Client: How does a nanobody grip a surface made largely of greasy side chains, with exposed backbone and a few charges among them? That is the problem at this site on a xylosyltransferase oxt-like protein from Mytilus, of which this may be one domain.

The target sequence is MNPDVSPTAAVSCLIKTCQNGNCVNDSCQCTPNYAGDYCQKAYSLSGCYWNDLPVELIIPLITPQICVDACIKGSYEYAGLRIGYRCKCGTNISDPFQAAMSACDVDCNGDSAYKCGGAQAMSIYHIV

The starting nanobody is EVQLVESGGGLVQAGGSLRLSCVASGITIRNRSMAWYRQPPGNERDWVATIWLGFTLYADSVKGRFTVSRDNAKNTLYLQMNSLEPEDTATYYCWDDRLDIWGQGTLVTVSS

Backbone model:
């Protein structure tokens, strides 16, 4: 099976079973708060933090789900979003330093229905 | 010294295909977040696609037409561009997230 060659969509979706989502065009479209190739991982907002996370990815049209998807690929348990387009991943929040939610007031560049941290603070999601 | 060198640009008619290459030296690209950007004539540099490990993501304007990939053995990042449109005309740049370094760019011109 070659998942990156656009096979006939019926064959791939017939094999692929999404746990918390629907298969569309050979990829799972996850319901909110689920992510991963099969929508098999739940995630939730832990809060707004002044803390940092060690791995950084710049993803200009980020959403929380996109950042969580990336961090799952790296086998991380935390996904953080900052300044509307920065995605960070980590295994823990070392010495948590929580901020008021108003400090995470920047809209996600990929979806303004969500906040993606602030200028200095980070919206951190826990991946279970 | 770390370098990114793009190649594969050229003139192509609308509907055609090109594959761009970005050969990295001085770093191993295997686990790095890398991206393709493009700068249309007279415009700002726009994000095209990102790859990190098994994660890939595309700008809406290129979804379904462009594919980013890499060959770790050749230390090379690729951008396969299909169904090219005149709006895809730009200088294409390879970018490394961690070091914030760019290649020299390769020009793609799509004629109508």
């Amino acid at each position: 099976m070659n998942p990156d060659v656009s096979p006939t969509a019926a064959v791939s979706c017939l094999i692929k079973t999404c746990q918390n989502g629907n298969c569309v065009n050979d990829s799972c479209q996850c319901t909110p708060n689920y992510a991963g190739d099969y929508c098999q991982k739940a995630y939730s907002l832990s809060g707004c933090y002044w803390n940092d996370l060690p791995v950084e990815l710049i993803i200009p049209l980020i959403t929380p789900q996109i950042c969580v998807d990336a961090c799952i690929k790296g086998s991380y348990e935390y996904a953080g979003l900052r300044i509307g387009y920065r995605c960070k991943c980590g295994t823990n929040i070392s010495d948590p330093f929580q901020a008021a939610m108003s400090a995470c007031d920047v809209d996600c560049n990929g979806d303004s229905a969500y906040k993606c941290g602030g200028a200095q603070a980070m919206s951190i999601y826990h991946i279970v | 010294e770390v370098q990114l060198v793009e190649s594969g640009g050229g003139l192509v008619q609308a509907g055609g295909s090109l594959r761009l290459s970005c050969v990295a030296s001085g770093i191993t690209i295997r686990n790095r977040s890398m991206a393709w950007y493009r700068q249309p004539p007279g415009n700002e540099r726009d994000w095209v696609a990102t790859i990190w490990l098994g994660f890939t993501l595309y700008a809406d304007s290129v979804k379904g037409r462009f594919t980013v990939s890499r060959d770790n053995a050749k230390n090379t990042l690729y951008l396969q561009m299909n169904s090219l449109e005149p709006e895809d005309t730009a200088t294409y740049y390879c970018w490394d997230d961690r070091l914030d370094i760019w290649g020299q760019g390769t020009l793609v011109t799509v004629s109508s």

Consultant: Burying nonpolar surface is generally favorable, provided the shapes match and buried polar groups find partners. Here the target offers a strand from Val55 to Ile59, a loop with Pro60 and Leu61, and a helix bearing Ile66, Asp69, Ala70, Lys73 and Gly74. Numbering is sequential along each chain, not by an antibody scheme. Every structure and outcome I describe is a computed prediction, with no laboratory measurement behind it.

Client: The starting design is our baseline. What happens with binder Ser33 to Trp, in CDR1? The serine only grazes target Leu57.

Consultant: Predicted affinity is much lower, and no reliable pose emerges. There may be too little room beside the target strand for an indole ring.

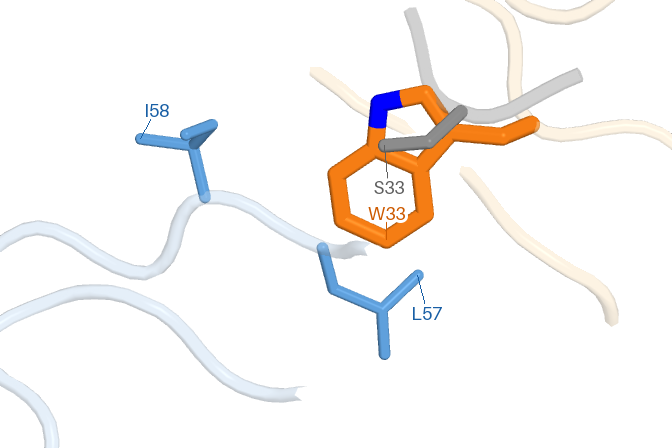
Binder Ser33 to Trp near target Leu57 and Ile58, with the old side chain gray, the new one orange and target residues blue. These views use one predicted model apiece and draw its polar contacts as dashes; a bond that most other predictions lack is treated as absent in the text.

Client: In CDR2, binder Leu53 brushes target Lys73 and Gly74. What about Leu53 to Phe?

Consultant: That gives far lower predicted affinity, with no dependable placement on the target. A rigid ring may fit poorly against this end of the helix.

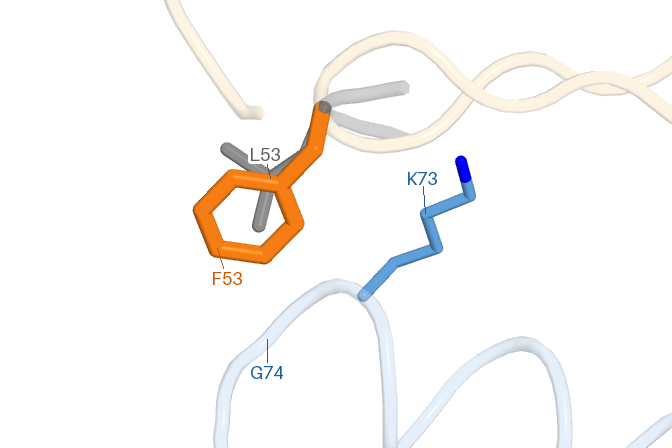
Binder Leu53 to Phe, overlaid on the baseline pose, near target Lys73 and Gly74.

Client: Binder Asp97, in CDR3, rests against target Ile58 and hydrogen-bonds to its backbone. How does Asp97 to Ile fare?

Consultant: Predicted affinity is much lower, and the pose becomes uncertain. An isoleucine side chain cannot form that bond, so it probably leaves the target's backbone without a partner.

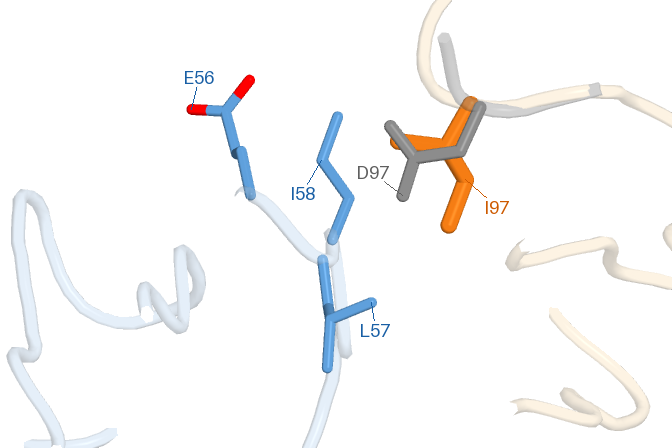
Binder Asp97 to Ile, overlaid on the baseline pose, beside target Glu56, Leu57 and Ile58.

Client: This round pairs binder Gly54 to Ala with Asp97 to Arg. The glycine lightly touches target Lys73, and the aspartate has its bond to target Ile58.

Consultant: The pair has far lower predicted affinity and no convincing pose. Arginine is long and cannot accept a hydrogen bond as aspartate does, which could matter, but the replacements cannot be judged separately.

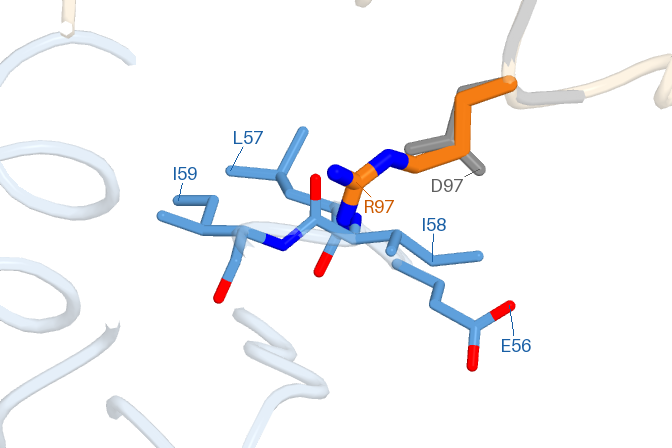
Binder Asp97 to Arg, overlaid on the baseline pose, beside target Glu56 through Ile59.

Client: Binder Phe55, in CDR2, lies against target Ile59, Ile66, Asp69, Ala70 and Lys73. What does Phe55 to Tyr do?

Consultant: Predicted affinity is much lower, with no trustworthy pose. Tyrosine adds only a hydroxyl, so I infer that this largely nonpolar seat lacks either room or a bonding partner for it.

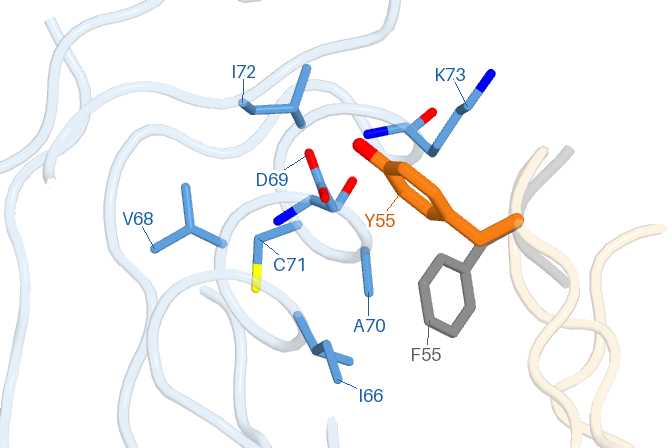
Binder Phe55 to Tyr, overlaid on the baseline pose, near target Ile66, Asp69, Ala70 and Lys73.

Client: And binder Arg30 to Ser? That CDR1 arginine makes no lasting contact with the target.

Consultant: Predicted affinity is higher, so Ser30 enters the baseline. The serine has no persistent contact either, leaving the gain unexplained by contacts. An effect on loop shape or charge is possible.

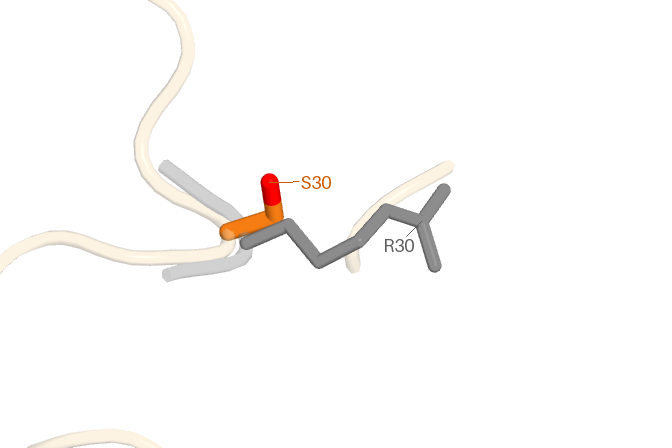
Binder Arg30 to Ser, with no target residue close enough to draw.

Client: Now binder Phe55 to Met, replacing the ring that sits between target Ile59 and the helix.

Consultant: The result is far lower predicted affinity, without a credible pose. Methionine is nonpolar but slender and flexible, and it probably cannot reproduce the broad, flat face of phenylalanine.

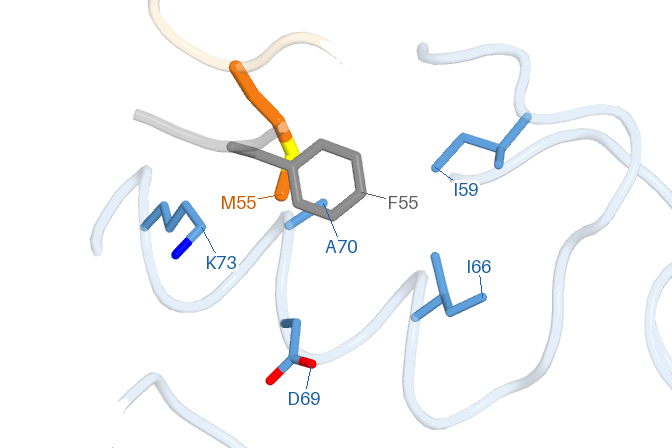
Binder Phe55 to Met among target Ile59, Ile66, Asp69, Ala70 and Lys73.

Client: The binder has its own Leu57, in CDR2, which leans on target Ile66. What about Leu57 to Lys?

Consultant: Predicted affinity is much lower, and the binder finds no clear placement. A charged amine is likely costly against this greasy patch, where it would give up water for little return.

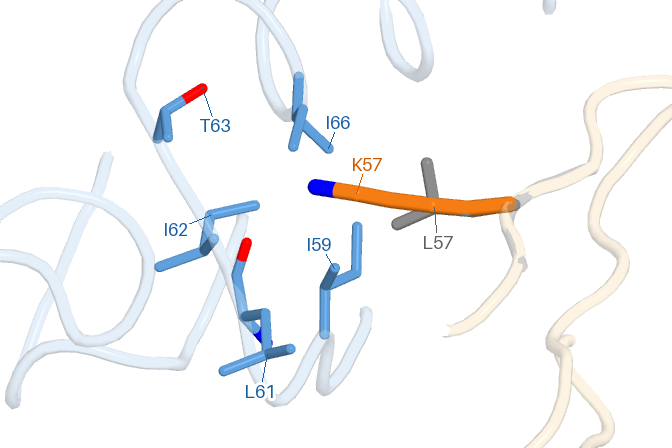
Binder Leu57 to Lys, overlaid on the baseline pose, near target Ile59, Leu61 and Ile66.

Client: Take binder Ser33 to His together with Phe55 to Leu. The serine skims target Leu57, while the phenylalanine covers target Ile59 and the helix.

Consultant: Together they give far lower predicted affinity and an unreliable pose. Histidine could crowd the strand, and leucine could underfill the ring's seat. Either or both may be responsible.

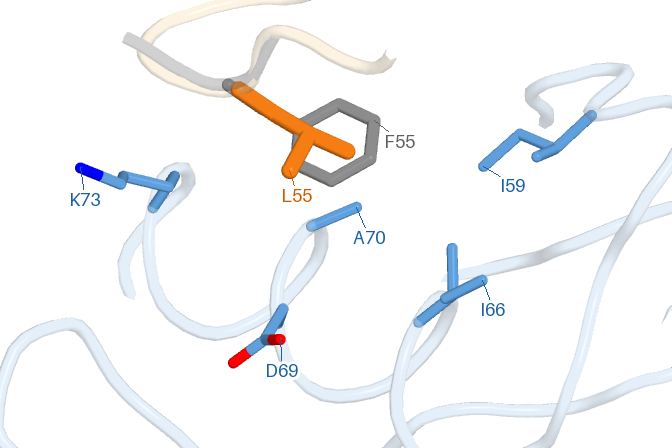
Binder Phe55 to Leu, overlaid on the baseline pose, among target Ile59, Ile66, Asp69, Ala70 and Lys73.

Client: How about binder Ser33 to Ile alone, at that light contact with target Leu57?

Consultant: Predicted affinity is much lower, with no well-defined pose. Isoleucine matches its neighbor's chemistry, but its branch close to the backbone may need more space than there is.

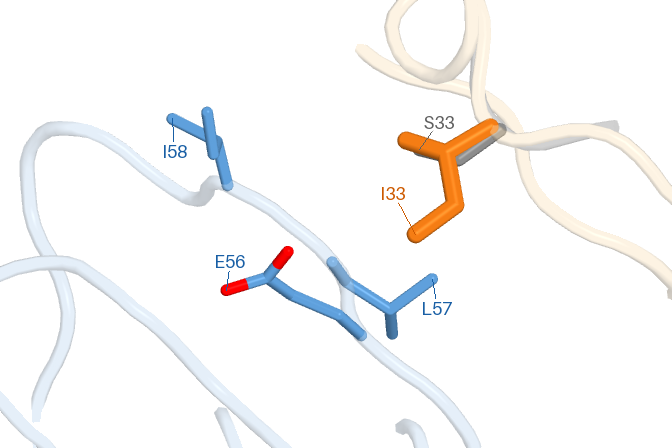
Binder Ser33 to Ile, overlaid on the baseline pose, beside target Glu56, Leu57 and Ile58.

Client: And binder Ser33 to Leu, branching farther out, where the serine just reaches target Leu57?

Consultant: Again predicted affinity is far lower and the pose is in doubt. Every replacement tried here is larger than serine, so bulk is the simplest explanation. A light contact need not mean there is a cavity to fill.

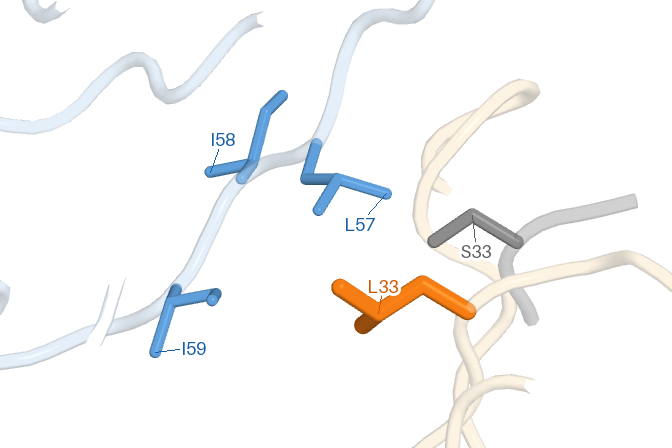
Binder Ser33 to Leu beside target Leu57, Ile58 and Ile59.

Client: What follows from binder Leu57 to Val, where the leucine meets target Ile66?

Consultant: This one has higher predicted affinity, and Val57 joins Ser30 in the baseline. Valine keeps the contact with target Ile66, and the binder's framework Trp47 gains one with target Ile59. The shorter side chain may let the surfaces settle closer while staying nonpolar, unlike lysine.

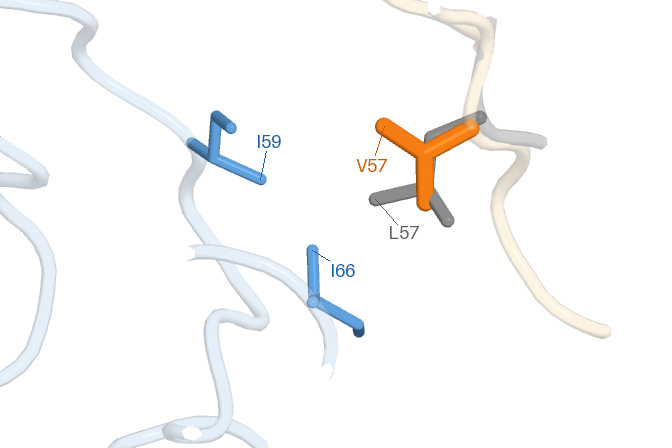
Binder Leu57 to Val near target Ile59 and Ile66.

Client: This round combines binder Asp97 to Gln and Arg98 to Asp. Asp97 touches target Ile58 and bonds to its backbone, while Arg98 has no consistent contact.

Consultant: Predicted affinity is higher, and both go into the baseline. Gln97 hydrogen-bonds to the backbone of target Glu56 and Ile58 and lies against target Leu57 and Ile58. Asp98 makes no stable contact. An amide can both donate and accept hydrogen bonds, which plausibly suits an exposed strand, but the gain belongs to the pair.

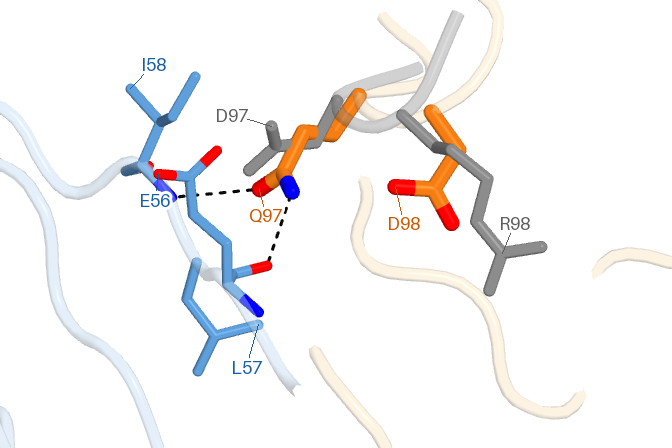
Binder Asp97 to Gln and Arg98 to Asp, with target Glu56, Leu57 and Ile58.

Client: Consider binder Gly54 to Tyr with Phe55 to Val. The glycine now grazes target Pro7 and Lys73, and the phenylalanine still spans target Ile59 and the helix.

Consultant: Predicted affinity is much lower. The binder shifts, Tyr54 only brushes target Lys73, and Val55 retains target Ala70 and Lys73 but loses Ile59, Ile66 and Asp69. Valine looks too small for the seat, although the tyrosine may contribute to the loss.

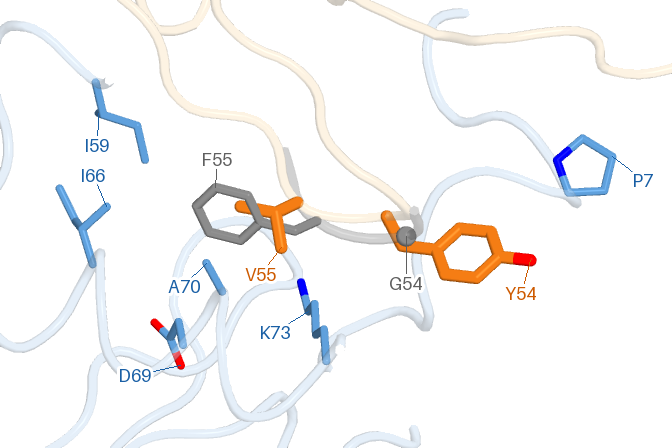
Binder Gly54 to Tyr and Phe55 to Val, with target Pro7, Ile59, Ile66, Asp69, Ala70 and Lys73.

Client: What about binder Gln97 to Leu? The glutamine bonds to the backbone of target Glu56 and Ile58 and rests on target Leu57 and Ile58.

Consultant: Far lower predicted affinity follows. Leucine lies against target Glu56, Leu57 and Ile58, but the hydrogen bonds are gone. That suggests nonpolar contact cannot substitute for pairing with the backbone here.

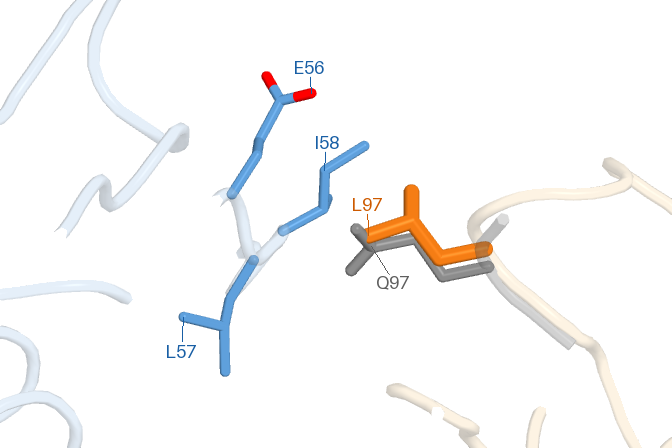
Binder Gln97 to Leu beside target Glu56, Leu57 and Ile58.

Client: And binder Gln97 to Ala, shortening the side chain that bonds to and lies along that same target strand?

Consultant: Predicted affinity is much lower. Alanine keeps no regular contact, and the binder moves on the target. It presumably lacks both the reach and the polar group to anchor CDR3.

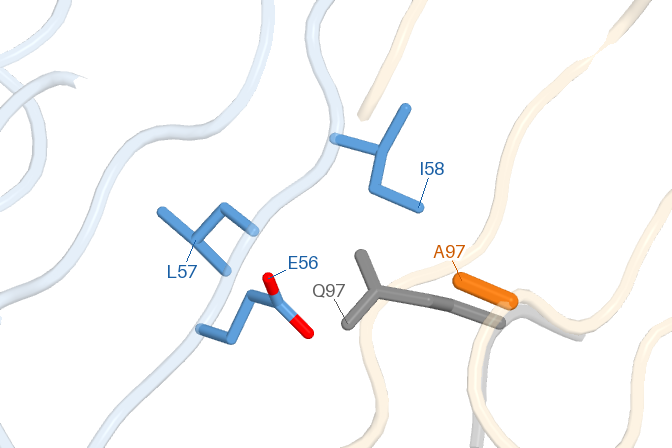
Binder Gln97 to Ala beside target Glu56, Leu57 and Ile58.

Client: Binder Asn31, in CDR1, has no sustained contact with the target. What does Asn31 to Gly bring?

Consultant: Predicted affinity is essentially unchanged, and the baseline keeps Asn31. Glycine makes no lasting contact either, so this side chain seems to contribute little.

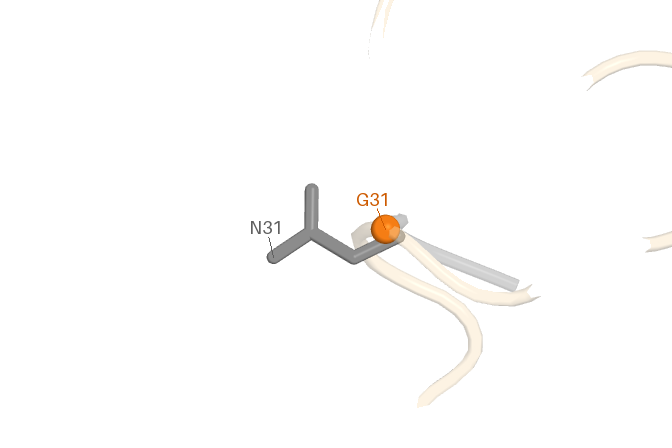
Binder Asn31 to Gly, with no target residue near enough to show.

Client: Then binder Ile51 to Leu with Gly54 to Ser. Both old residues lightly touch target Pro7, and the glycine also reaches target Lys73.

Consultant: Predicted affinity is about the same, so the baseline stays. The pose shifts, Leu51 has no enduring contact, and Ser54 just skims target Lys73. The faint contacts with target Pro7 appear dispensable, though the replacements could be offsetting each other.

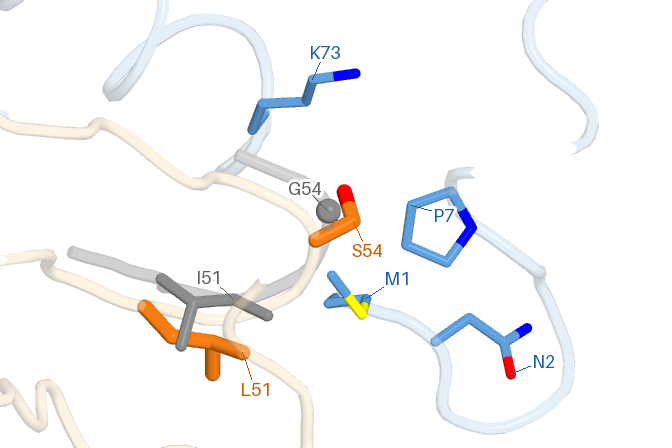
Binder Ile51 to Leu and Gly54 to Ser, with target Met1, Asn2, Pro7 and Lys73.

Client: Which design comes out best overall?

Consultant: The one carrying Arg30 to Ser, Leu57 to Val, Asp97 to Gln and Arg98 to Asp. Its predicted affinity is much higher than the starting design's, and its interface is modelled with confidence.

Its sequence is EVQLVESGGGLVQAGGSLRLSCVASGITISNRSMAWYRQPPGNERDWVATIWLGFTVYADSVKGRFTVSRDNAKNTLYLQMNSLEPEDTATYYCWDQDLDIWGQGTLVTVSS

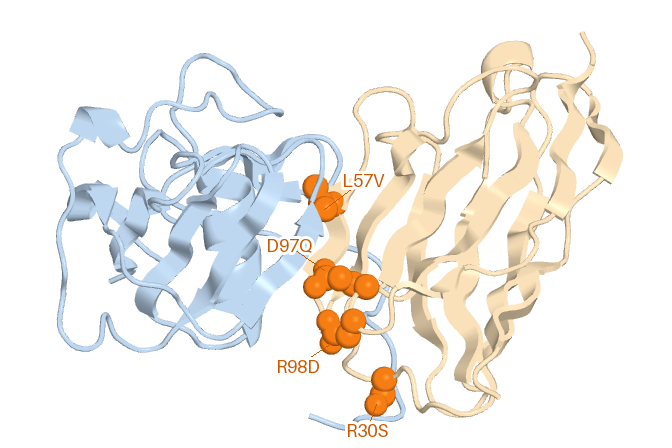
The final complex, with the target pale blue, the binder pale orange and side chains that differ from the start as orange spheres.

Client: So what does this target want from a binder?

Consultant: The predictions favor aromatic cover over its nonpolar surface, with a polar anchor on the strand. Binder Trp47 covers target Ile59, Pro60 and Leu61. Binder Trp52 lies against target Val55, Leu57, Ala70, Gly74 and Tyr76, and binder Trp95 meets target Ile58. None of these tryptophans is replaced in any round, so the case for them rests on contacts alone.

At binder position 55, the preference is for phenylalanine, bridging target Ile59 and the helix. Binder position 57 does best with a compact nonpolar side chain, valine, against target Ile66. Binder position 97 appears to need a side chain that hydrogen-bonds to the strand's backbone, as glutamine does at target Glu56 and Ile58. That glutamine comes paired with binder Asp98, and binder Ser30 is also favored, though neither of those holds the target directly.

On the binder, the predictions argue against bulk at position 33, phenylalanine at 53, tyrosine or methionine at 55, lysine at 57 and nonpolar side chains at 97.